# Side-chain replacements in an antibody Fv against Borrelia acylphosphatase

The target was acylphosphatase from Borrelia garinii subsp. bavariensis.

Target sequence: MYKQQYFISGKVQGVGFRFFTEQIANNMKLKGFVKNLNDGRVEIVAFFNTNEQMKKFEKLLKNGNKYSNIENIEKKTLDENYPFQFNNFKIYY

Starting Fv: VH: QVQLKESGPGLVAPSQSLSITCTVSGLSLTEYVDNWVRQPPGKGLEWLGMIEDDGDKGYNSTLKSRLSISKDNSKSQIFLKMNSLQTIDDARYYCVRRDPETNSFGYWGQGTLVTVSA VL: QAVVTQESALTTSPGETVTLTCRSSTGAVTSGYHANWVQEKPDHLFTGLIGATNKRAPGVPARFSGSLIGDKAALTITGAQTEDEAIYFCALEELVLWVFGGGTKLTVL

In silico complex, binder last:
């Protein structure tokens, strides 16, 4: 229902942030991915069934892990026709 | 090591469907991404879509409505189906496996030529 | 859909350094997405050169390197050889989907 793209800025690469994100997403049974971008940001794509699920995910992300420091989260809604089908949530490298 | 071979119909009537099989042999990796790519005669490459070892798949946005990619792991085969072919779909069709270490388009089949004619 | 733009043709000489570039209409390179490079020789001989923007594929000569330059992905051939005469395609990734550029024909004279 809700397909969201996030760009996470700050101290978020090389600090276990992708693993942290995967743990949250797996616990919530979300589909999508997390990956590092060449500009130092982390990209997250996640599919949500409800607005409440989406807000819970965003809140947990904003808390971060022990080693990360989040400066900004940019959020974009993906087209319903985004042509990728995910069965789980995974880390891309 | 890894070898890919495409097998397709060669000639397809307009408005019909294309089915191509990619057979993968050699050492199998547990995490792989296979792609379909085509090259029309005298033109460049066009990415059609991909399928991962766990069945996740993505498609070229402009062709999504006509494409279906699937696989049979027990036979080490990946399938491309494309509907409603026209002469603009004339091309050599390739399956391509990305190298897991570098993510490069490192393993190419020989390609199979598909011609759409009356 | 993104349009990925490459030089249509470049000419170099043996021993020279040449750089091929690749840009996306959506600004995918500026947004930090990865690029791959592929070489085509006759007859339909494709070789993956670079993945993940700057990672050389196994067996690819060290004279090939990938980088980012401004808003473009770049393939640099340091000390071009006559056998490097080929067509070079970039592919730009965005949201785990790929678009190829039109290809650059490199002539080595």
């Amino acid at each position: 229902m809700y397909k969201q793209q996030y760009f996470i800025s700050g101290k978020v690469q090389g600090v276990g942030f992708r693993f942290f994100t995967e743990q949250i997403a797996n616990n919530m049974k979300l589909k999508g991915f997390v990956k590092n971008l060449n500009d130092g940001r982390v990209e997250i794509v996640a599919f949500f069934n409800t607005n409440e699920q989406m807000k819970k995910f965003e809140k947990l992300l904003k808390n971060g892990n022990k080693y990360s420091n989040i400066e900004n989260i940019e959020k974009k809604t993906l087209d319903e026709n985004y042509p990728f089908q995910f069965n789980n949530f995974k880390i891309y490298y | 090591q890894v070898q890919l071979k495409e097998s397709g119909p060669g000639l397809v009537a307009p408005s019909q469907s294309l089915s191509i099989t990619c057979t993968v042999s050699g050492l199998s990796l547990t995490e792989y991404v296979d792609n379909w790519v085509r090259q029309p005669p005298g033109k460049g490459l066009e990415w059609l879509g991909m399928i991962e070892d766990d069945g996740d798949k993505g498609y070229n946005s402009t062709l999504k409505s006509r494409l279906s990619i699937s696989k049979d792991n027990s036979k080490s085969q990946i399938f491309l189906k494309m509907n409603s072919l026209q002469t603009i779909d004339d091309a050599r069709y390739y399956c391509v496996r990305r190298d897991p270490e570098t993510n490069s388009f490192g393993y190419w089949g020989q390609g199979t030529l598909v011609t759409v004619s009356a | 859909q993104a349009v990925v733009t490459q030089e249509s043709a470049l000419t170099t000489s043996p021993g020279e350094t040449v750089t091929l570039t690749c840009r996306s209409s959506t600004g995918a390179v500026t947004s930090g997405y990865h690029a791959n490079w592929v070489q085509e020789k006759p007859d339909h001989l494709f070789t993956g050169l670079i993945g993940a923007t700057n990672k050389r594929a196994p067996g690819v000569p060290a004279r090939f390197s990938g980088s980012l330059i401004g808003d473009k992905a770049a393939l640099t051939i340091t000390g071009a050889q006559t056998e490097d005469e080929a067509i070079y395609f970039c592919a730009l990734e965005e949201l785990v989907l790929w678009v190829f550029g039109g290809g650059t024909k490199l002539t080595v004279l």

The site combined strand residues, including F33, K35, L37, E43 and K90, with loops around N38 and Y82 to N87. Binder residues carry the prefix H: (heavy chain) or L: (light chain), target residues carry none, and numbering is sequential along each chain.

All structures and binding outcomes were computed, not measured experimentally. Each trial modified the template, meaning the best design so far, and was compared with it.

## Trial 1: H:D56I/L:S31Q

With H:D56I/L:S31Q, predicted binding fell sharply. No reliable complex emerged. Isoleucine could not reproduce the hydrogen bonds of H:D56 to N87 or its salt bridge with K90, while L:S31 had bonded to R41 through its backbone. Neither replacement was isolated.

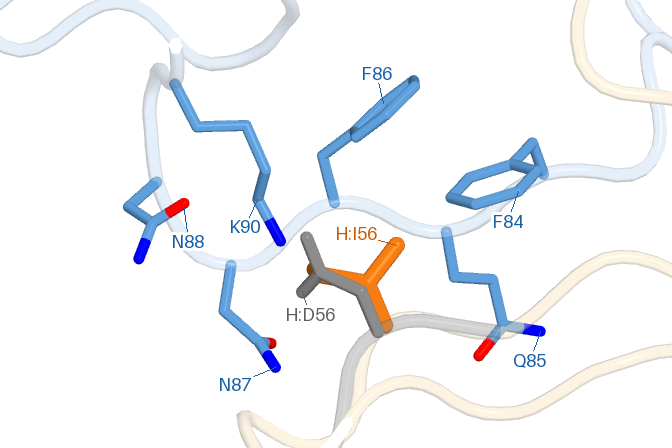
H:D56I overlaid on the template's pose near F86, N87 and K90, with the old side chain gray, the new one orange and target residues blue. Each close-up shows one of several predicted models, with close polar atoms joined by dashes; only those that persist from model to model count as bonds in the text.

## Trial 2: H:D54Y/L:S31D/L:Y33H/L:L95F

This variant was expected to bind far more weakly. Its placement was uncertain. It removed the H:D54 salt bridge with K90 and altered both L:Y33, which bonded to Q5 and E43, and L:L95, which lay against L78 and Y82. Any of the replacements could have contributed.

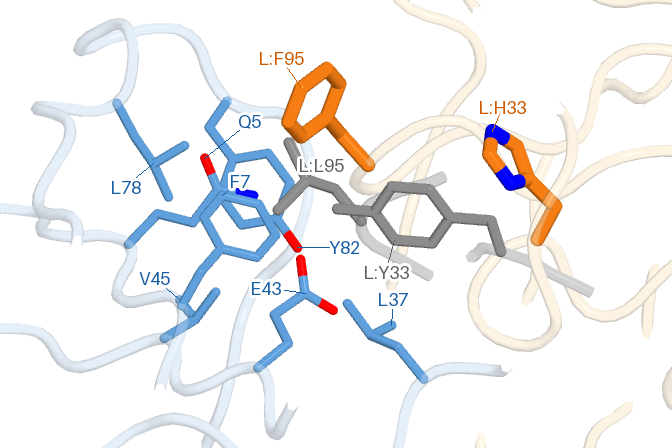
L:L95F and L:Y33H overlaid on the template's pose near Q5, E43 and Y82.

## Trial 3: L:T30V/L:L95F/L:V96H/L:L97I

Modelled binding suffered heavily in this variant. No dependable pose was found. L:T30 had only grazed D39, but L:L95, L:V96 and L:L97 in CDR-L3 had covered a hydrophobic patch including F33, Y82 and F84. Reshaping them together may have spoiled that fit.

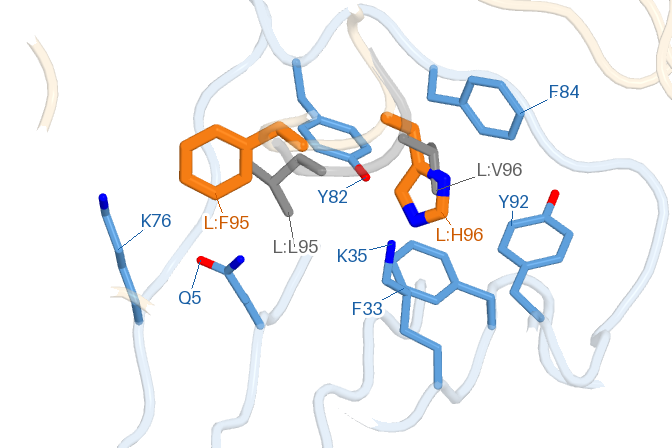
L:L95F and L:V96H near F33, Y82 and F84.

## Trial 4: L:L95R

With L:L95R, binding was expected to decrease greatly. The Fv had no convincing placement. Leucine had nestled against Q5, L78 and Y82, a largely nonpolar setting that probably accommodated a long, charged side chain poorly.

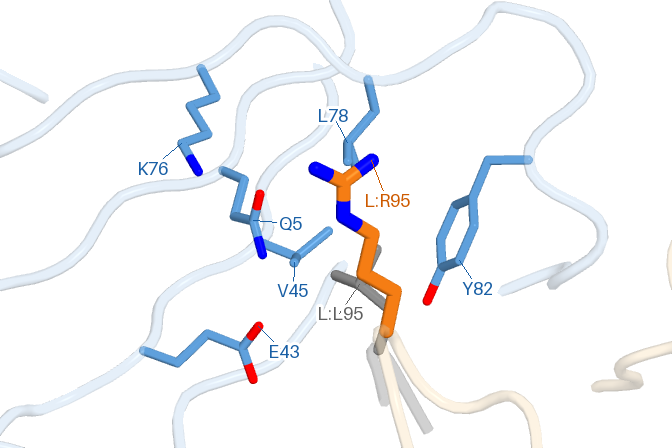
L:L95R overlaid on the template's pose near Q5, L78 and Y82.

## Trial 5: H:D54P/L:L95P

The double proline variant was predicted to bind much less tightly. Its pose was unresolved. Both original residues had made backbone hydrogen bonds, H:D54 to N87 and L:L95 to Y82. Proline restricts the backbone and lacks an amide hydrogen, so either loop may have been disturbed.

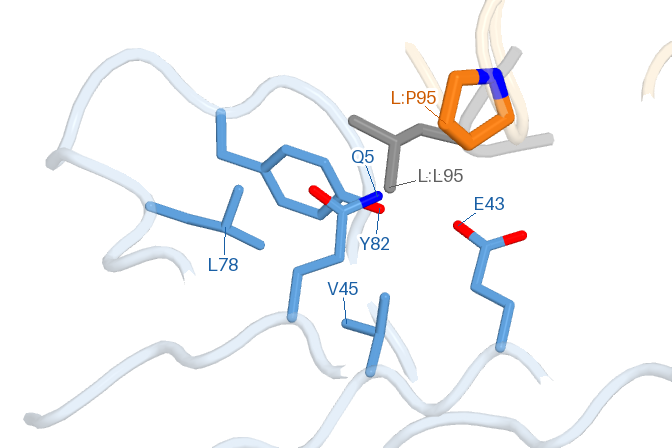
L:L95P near Q5, L78 and Y82.

## Trial 6: L:V96P

For L:V96P, predicted binding deteriorated severely. No trustworthy complex was obtained. Valine had sat among the rings of F33, F84 and Y92. Proline is similar in size, which suggested that its backbone constraint was the problem.

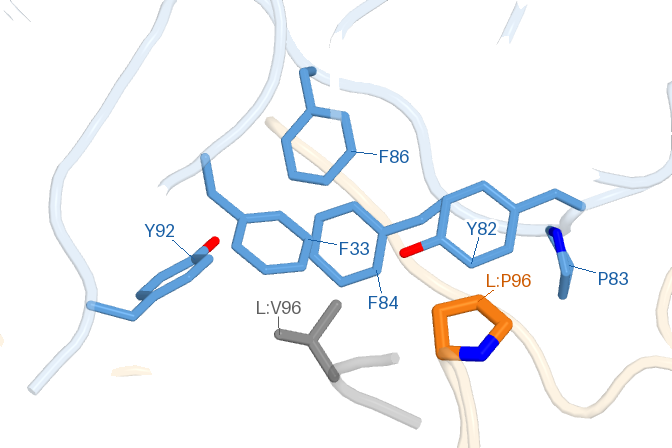
L:V96P overlaid on the template's pose near F33, F84 and Y92.

## Trial 7: L:Y33E

With L:Y33E, computed binding dropped steeply. The binding mode became uncertain. This CDR-L1 tyrosine had rested against L37 and hydrogen-bonded to Q5 and E43. Glutamate removed the ring and probably brought a repulsive charge toward E43.

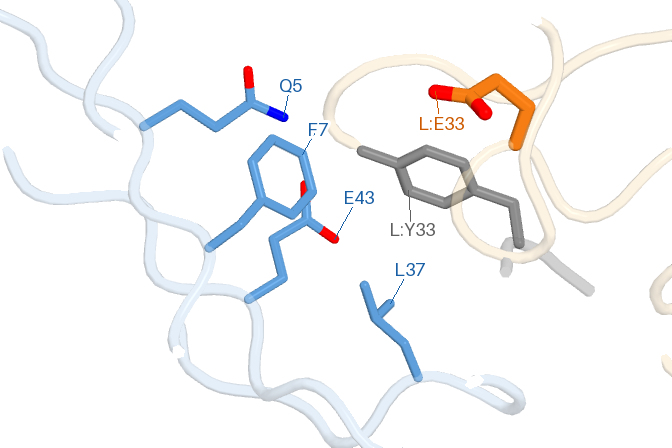
L:Y33E near Q5, L37 and E43.

## Trial 8: L:G32M

L:G32M was expected to bind more weakly. Glycine had formed a backbone hydrogen bond with N38, whereas methionine made no lasting contact. The bonds from L:S31 to R41 and from L:Y33 to Q5 and E43 also disappeared, suggesting that the side chain displaced the loop.

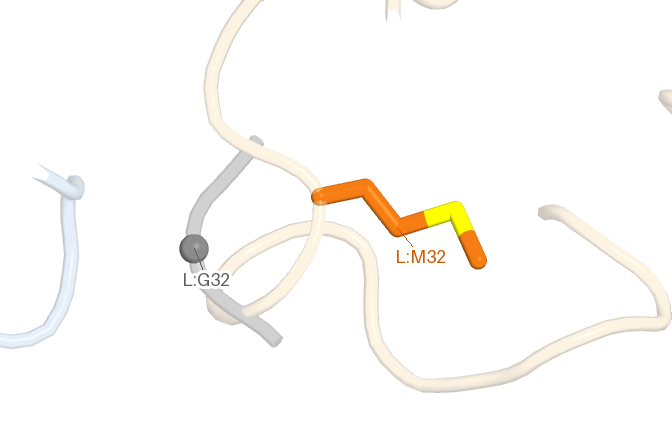
L:G32M, with the earlier binder overlaid on the new pose and no target residue close enough to draw.

## Trial 9: L:G32Y

Predicted binding suffered with L:G32Y. Tyrosine reached F7 and L37, and L:S31 traded R41 for N38 and D39. However, the glycine's bond to N38 was gone, and L:Y33 lost Q5 and L37. The new contacts apparently did not repay the disruption of CDR-L1.

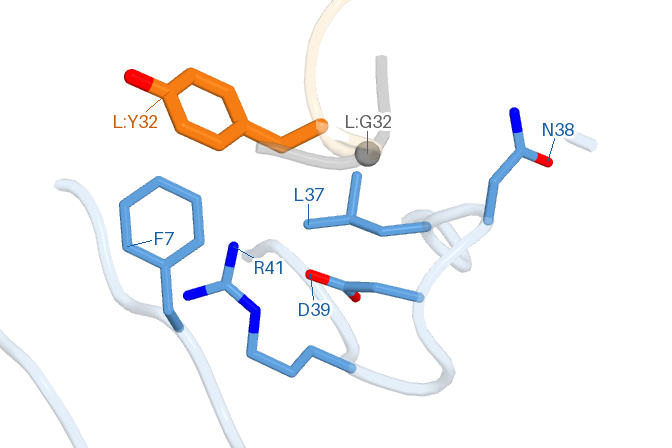
L:G32Y near F7, L37 and N38.

## Trial 10: H:D56S

With H:D56S, binding was expected to increase greatly. Serine kept the hydrogen bond to the N87 backbone but gave up the other aspartate contacts, including F86 and K90. Meanwhile, H:D53 formed a salt bridge with K90, and H:E52 settled against that lysine. A small, neutral residue may have relieved crowding of negative charges in CDR-H2. This variant became the template.

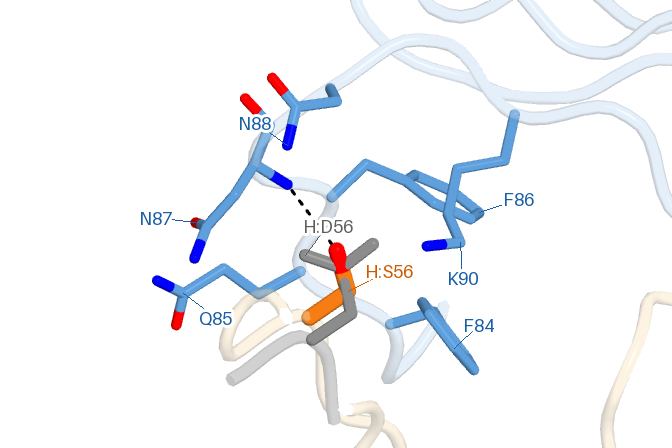
H:D56S near F86, N87 and K90.

## Trial 11: H:G58L/L:H34Q

This pair was predicted to bind less tightly. H:L58 pressed against P83 and F84, which glycine had only brushed, while L:Q34 lost the histidine's hydrogen bond to N38. The H:D53 salt bridge and the L:L68 contact with N38 also vanished. The added hydrophobic contact brought no net benefit.

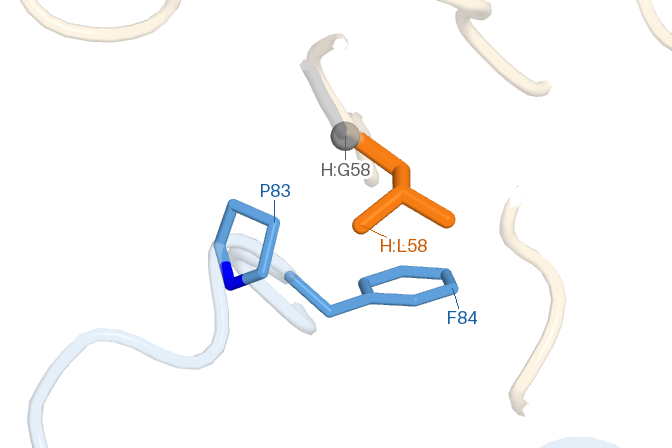
H:G58L near P83 and F84.

## Trial 12: L:Y33K/L:E93G

For L:Y33K/L:E93G, modelled binding worsened drastically. The complex could not be placed reliably. Lysine might have paired with E43 but lacked the ring that covered L37, and glycine removed the L:E93 salt bridge with K35. Their effects were not separated.

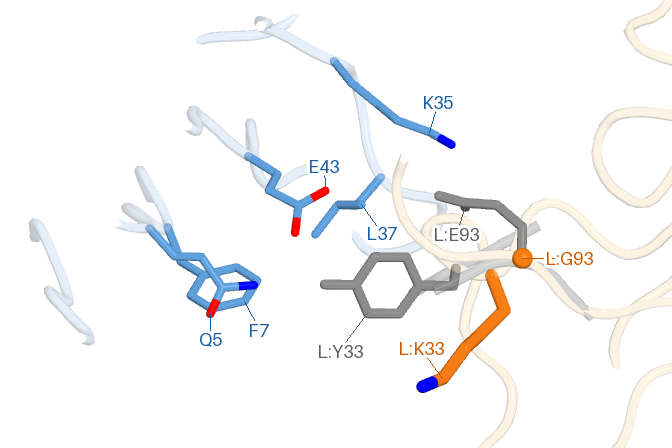
L:Y33K and L:E93G overlaid on the template's pose near K35, L37 and E43.

## Trial 13: H:S56Y/L:S31K

With this pair, predicted binding declined sharply. No credible pose remained. Tyrosine added bulk where serine had bonded to N87, and lysine put a positive charge near R41. As in trial 1, a larger residue at H:56 coincided with a change at L:31, leaving the cause ambiguous.

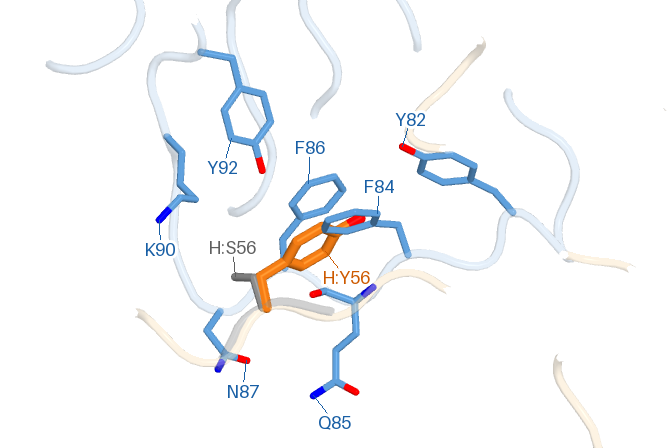
H:S56Y overlaid on the template's pose near F86, N87 and K90.

## Trial 14: L:L97R

L:L97R was expected to bind far more weakly. Arginine kept the leucine's contact with P83 but lost Y82, and L:Y33 lost its bonds to Q5 and E43 and its packing against L37. A poor fit in CDR-L3 seemed to spread to CDR-L1.

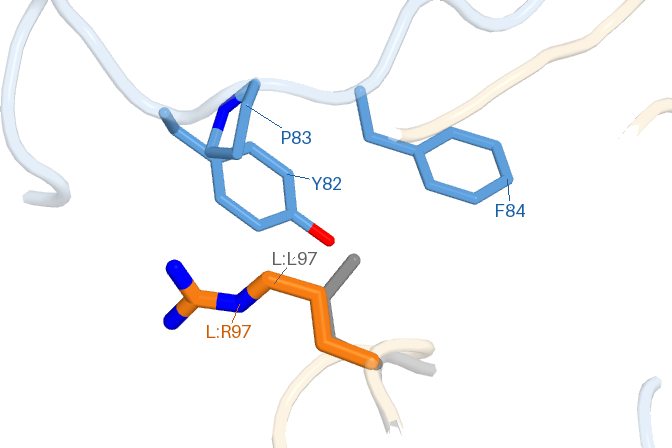
L:L97R near Y82, P83 and F84.

## Trial 15: H:G55L/L:H34Q

For H:G55L/L:H34Q, predicted binding improved. The contacts did not explain this: H:L55 only skimmed N87, as glycine had, and the losses at N38 and K90 repeated those of trial 11. The contrast pointed to H:G58L as the likely liability in that trial. Both replacements entered the template.

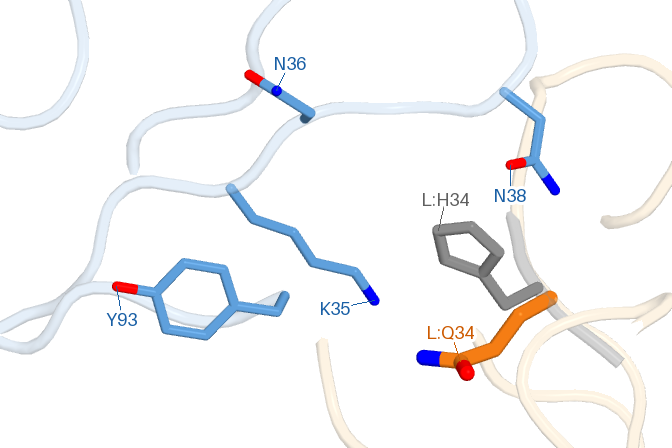
L:H34Q near K35, N38 and Y93.

## Trial 16: H:E52R/H:L55G/H:K57T/H:R98I

With these replacements, binding was expected to increase. H:R52 lay against Y92 without the glutamate's bonds to Y92 and K90, and H:T57 preserved the backbone bond to Q85. H:55, restored to glycine, remained peripheral, and H:98 had no stable contact before or after. H:D54 exchanged its K90 salt bridge for contact with N88, and H:N103 gained a bond to the Y93 backbone. No single replacement could be credited, and all were carried forward.

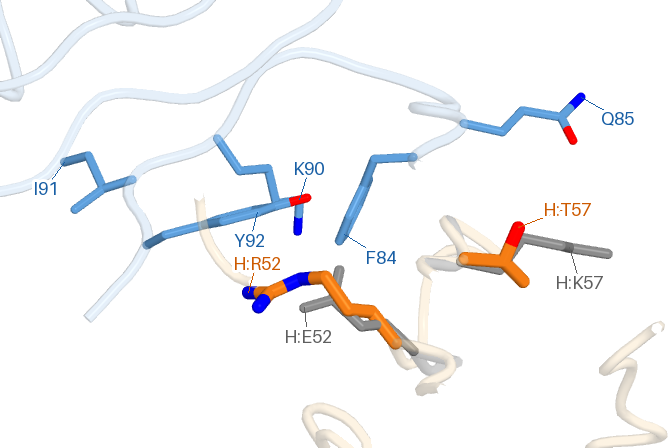
H:E52R and H:K57T near Q85, K90 and Y92.

## Trial 17: H:M50L/H:T57V/H:Y59T/H:N103I

This variant was predicted to bind about as tightly as the template. H:L50 still met F84, while H:I103 replaced a hydrogen bond to Y93 with packing. H:V57 and H:T59 kept the backbone bonds to Q85 and P83, which plausibly explained the tolerance of new side chains. The template was retained.

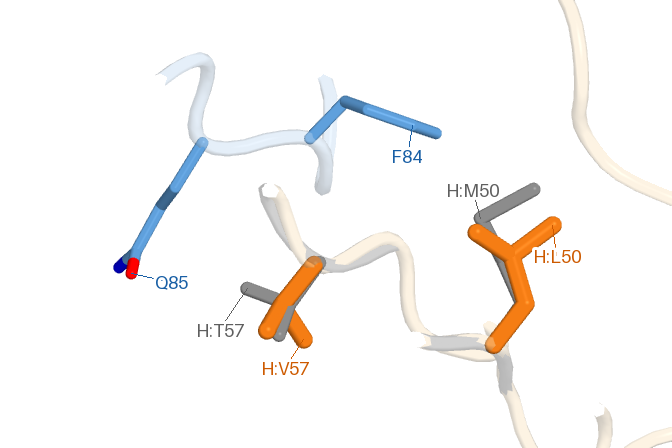
H:T57V and H:M50L near F84 and Q85.

## Trial 18: H:R52F/H:D54Q/H:G55Y/L:S31R

Computed binding suffered greatly in this variant. H:F52 added contact with F84 while keeping Y92, H:Y55 leaned on N87, and L:R31 preserved the backbone bond to R41. However, H:Q54 lost the aspartate's hydrogen bonds to N87 and N88, a possible but unproven cause.

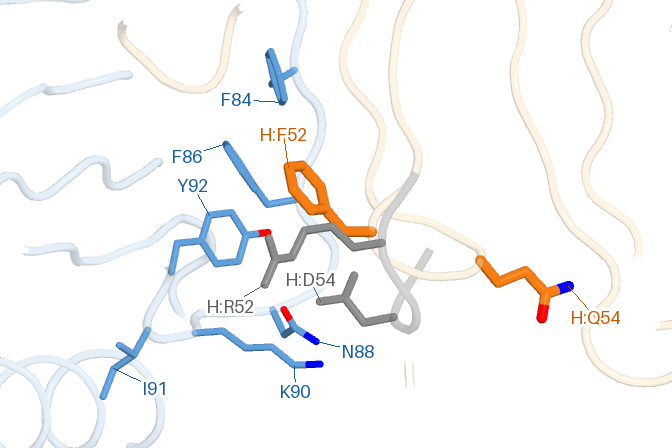
H:R52F and H:D54Q near F84, N88 and Y92.

## Final design

The best design came from trial 16 and carried H:E52R/H:D56S/H:K57T/H:R98I/L:H34Q. It had a confidently modelled interface and was predicted to bind far better than the starting Fv.

Final Fv: VH: QVQLKESGPGLVAPSQSLSITCTVSGLSLTEYVDNWVRQPPGKGLEWLGMIRDDGSTGYNSTLKSRLSISKDNSKSQIFLKMNSLQTIDDARYYCVRIDPETNSFGYWGQGTLVTVSA VL: QAVVTQESALTTSPGETVTLTCRSSTGAVTSGYQANWVQEKPDHLFTGLIGATNKRAPGVPARFSGSLIGDKAALTITGAQTEDEAIYFCALEELVLWVFGGGTKLTVL

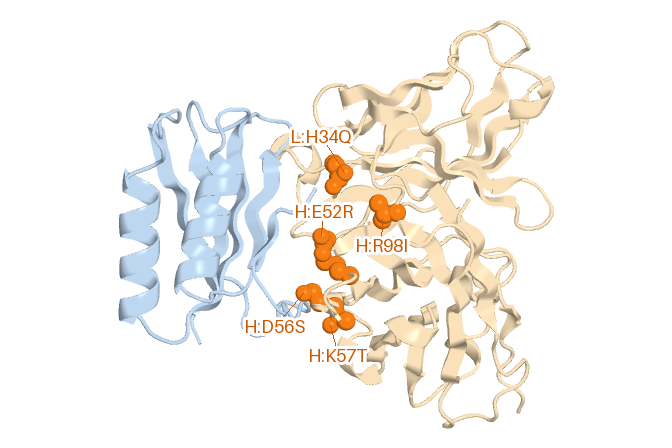
The whole final complex, with the target pale blue, the binder pale orange and side chains differing from the start as orange spheres.

## What the target wants from a binder

The predictions favored leucine, valine and leucine at L:95 to L:97, against the patch formed by F33, L78, Y82, P83, F84 and Y92. In CDR-L1, they favored glycine at L:32 beside N38, and tyrosine at L:33 to cover L37 and bond to Q5 and E43. Arginine at L:95 or L:97, proline at L:96, glutamate at L:33 and bulky residues at L:32 were each unfavorable alone. L:S31 and the L:E93 salt bridge with K35 appeared worth keeping, although neither was tested separately.

In CDR-H2, the predictions favored a small polar residue at H:56, where serine gave the only large gain. Aspartate at H:54 stayed in every improved design. H:57 and H:59 bonded through their backbones and tolerated the side chains tried, while salt bridges to K90 appeared dispensable. Extra hydrophobic bulk was not predicted to help where established hydrogen bonds were lost with it.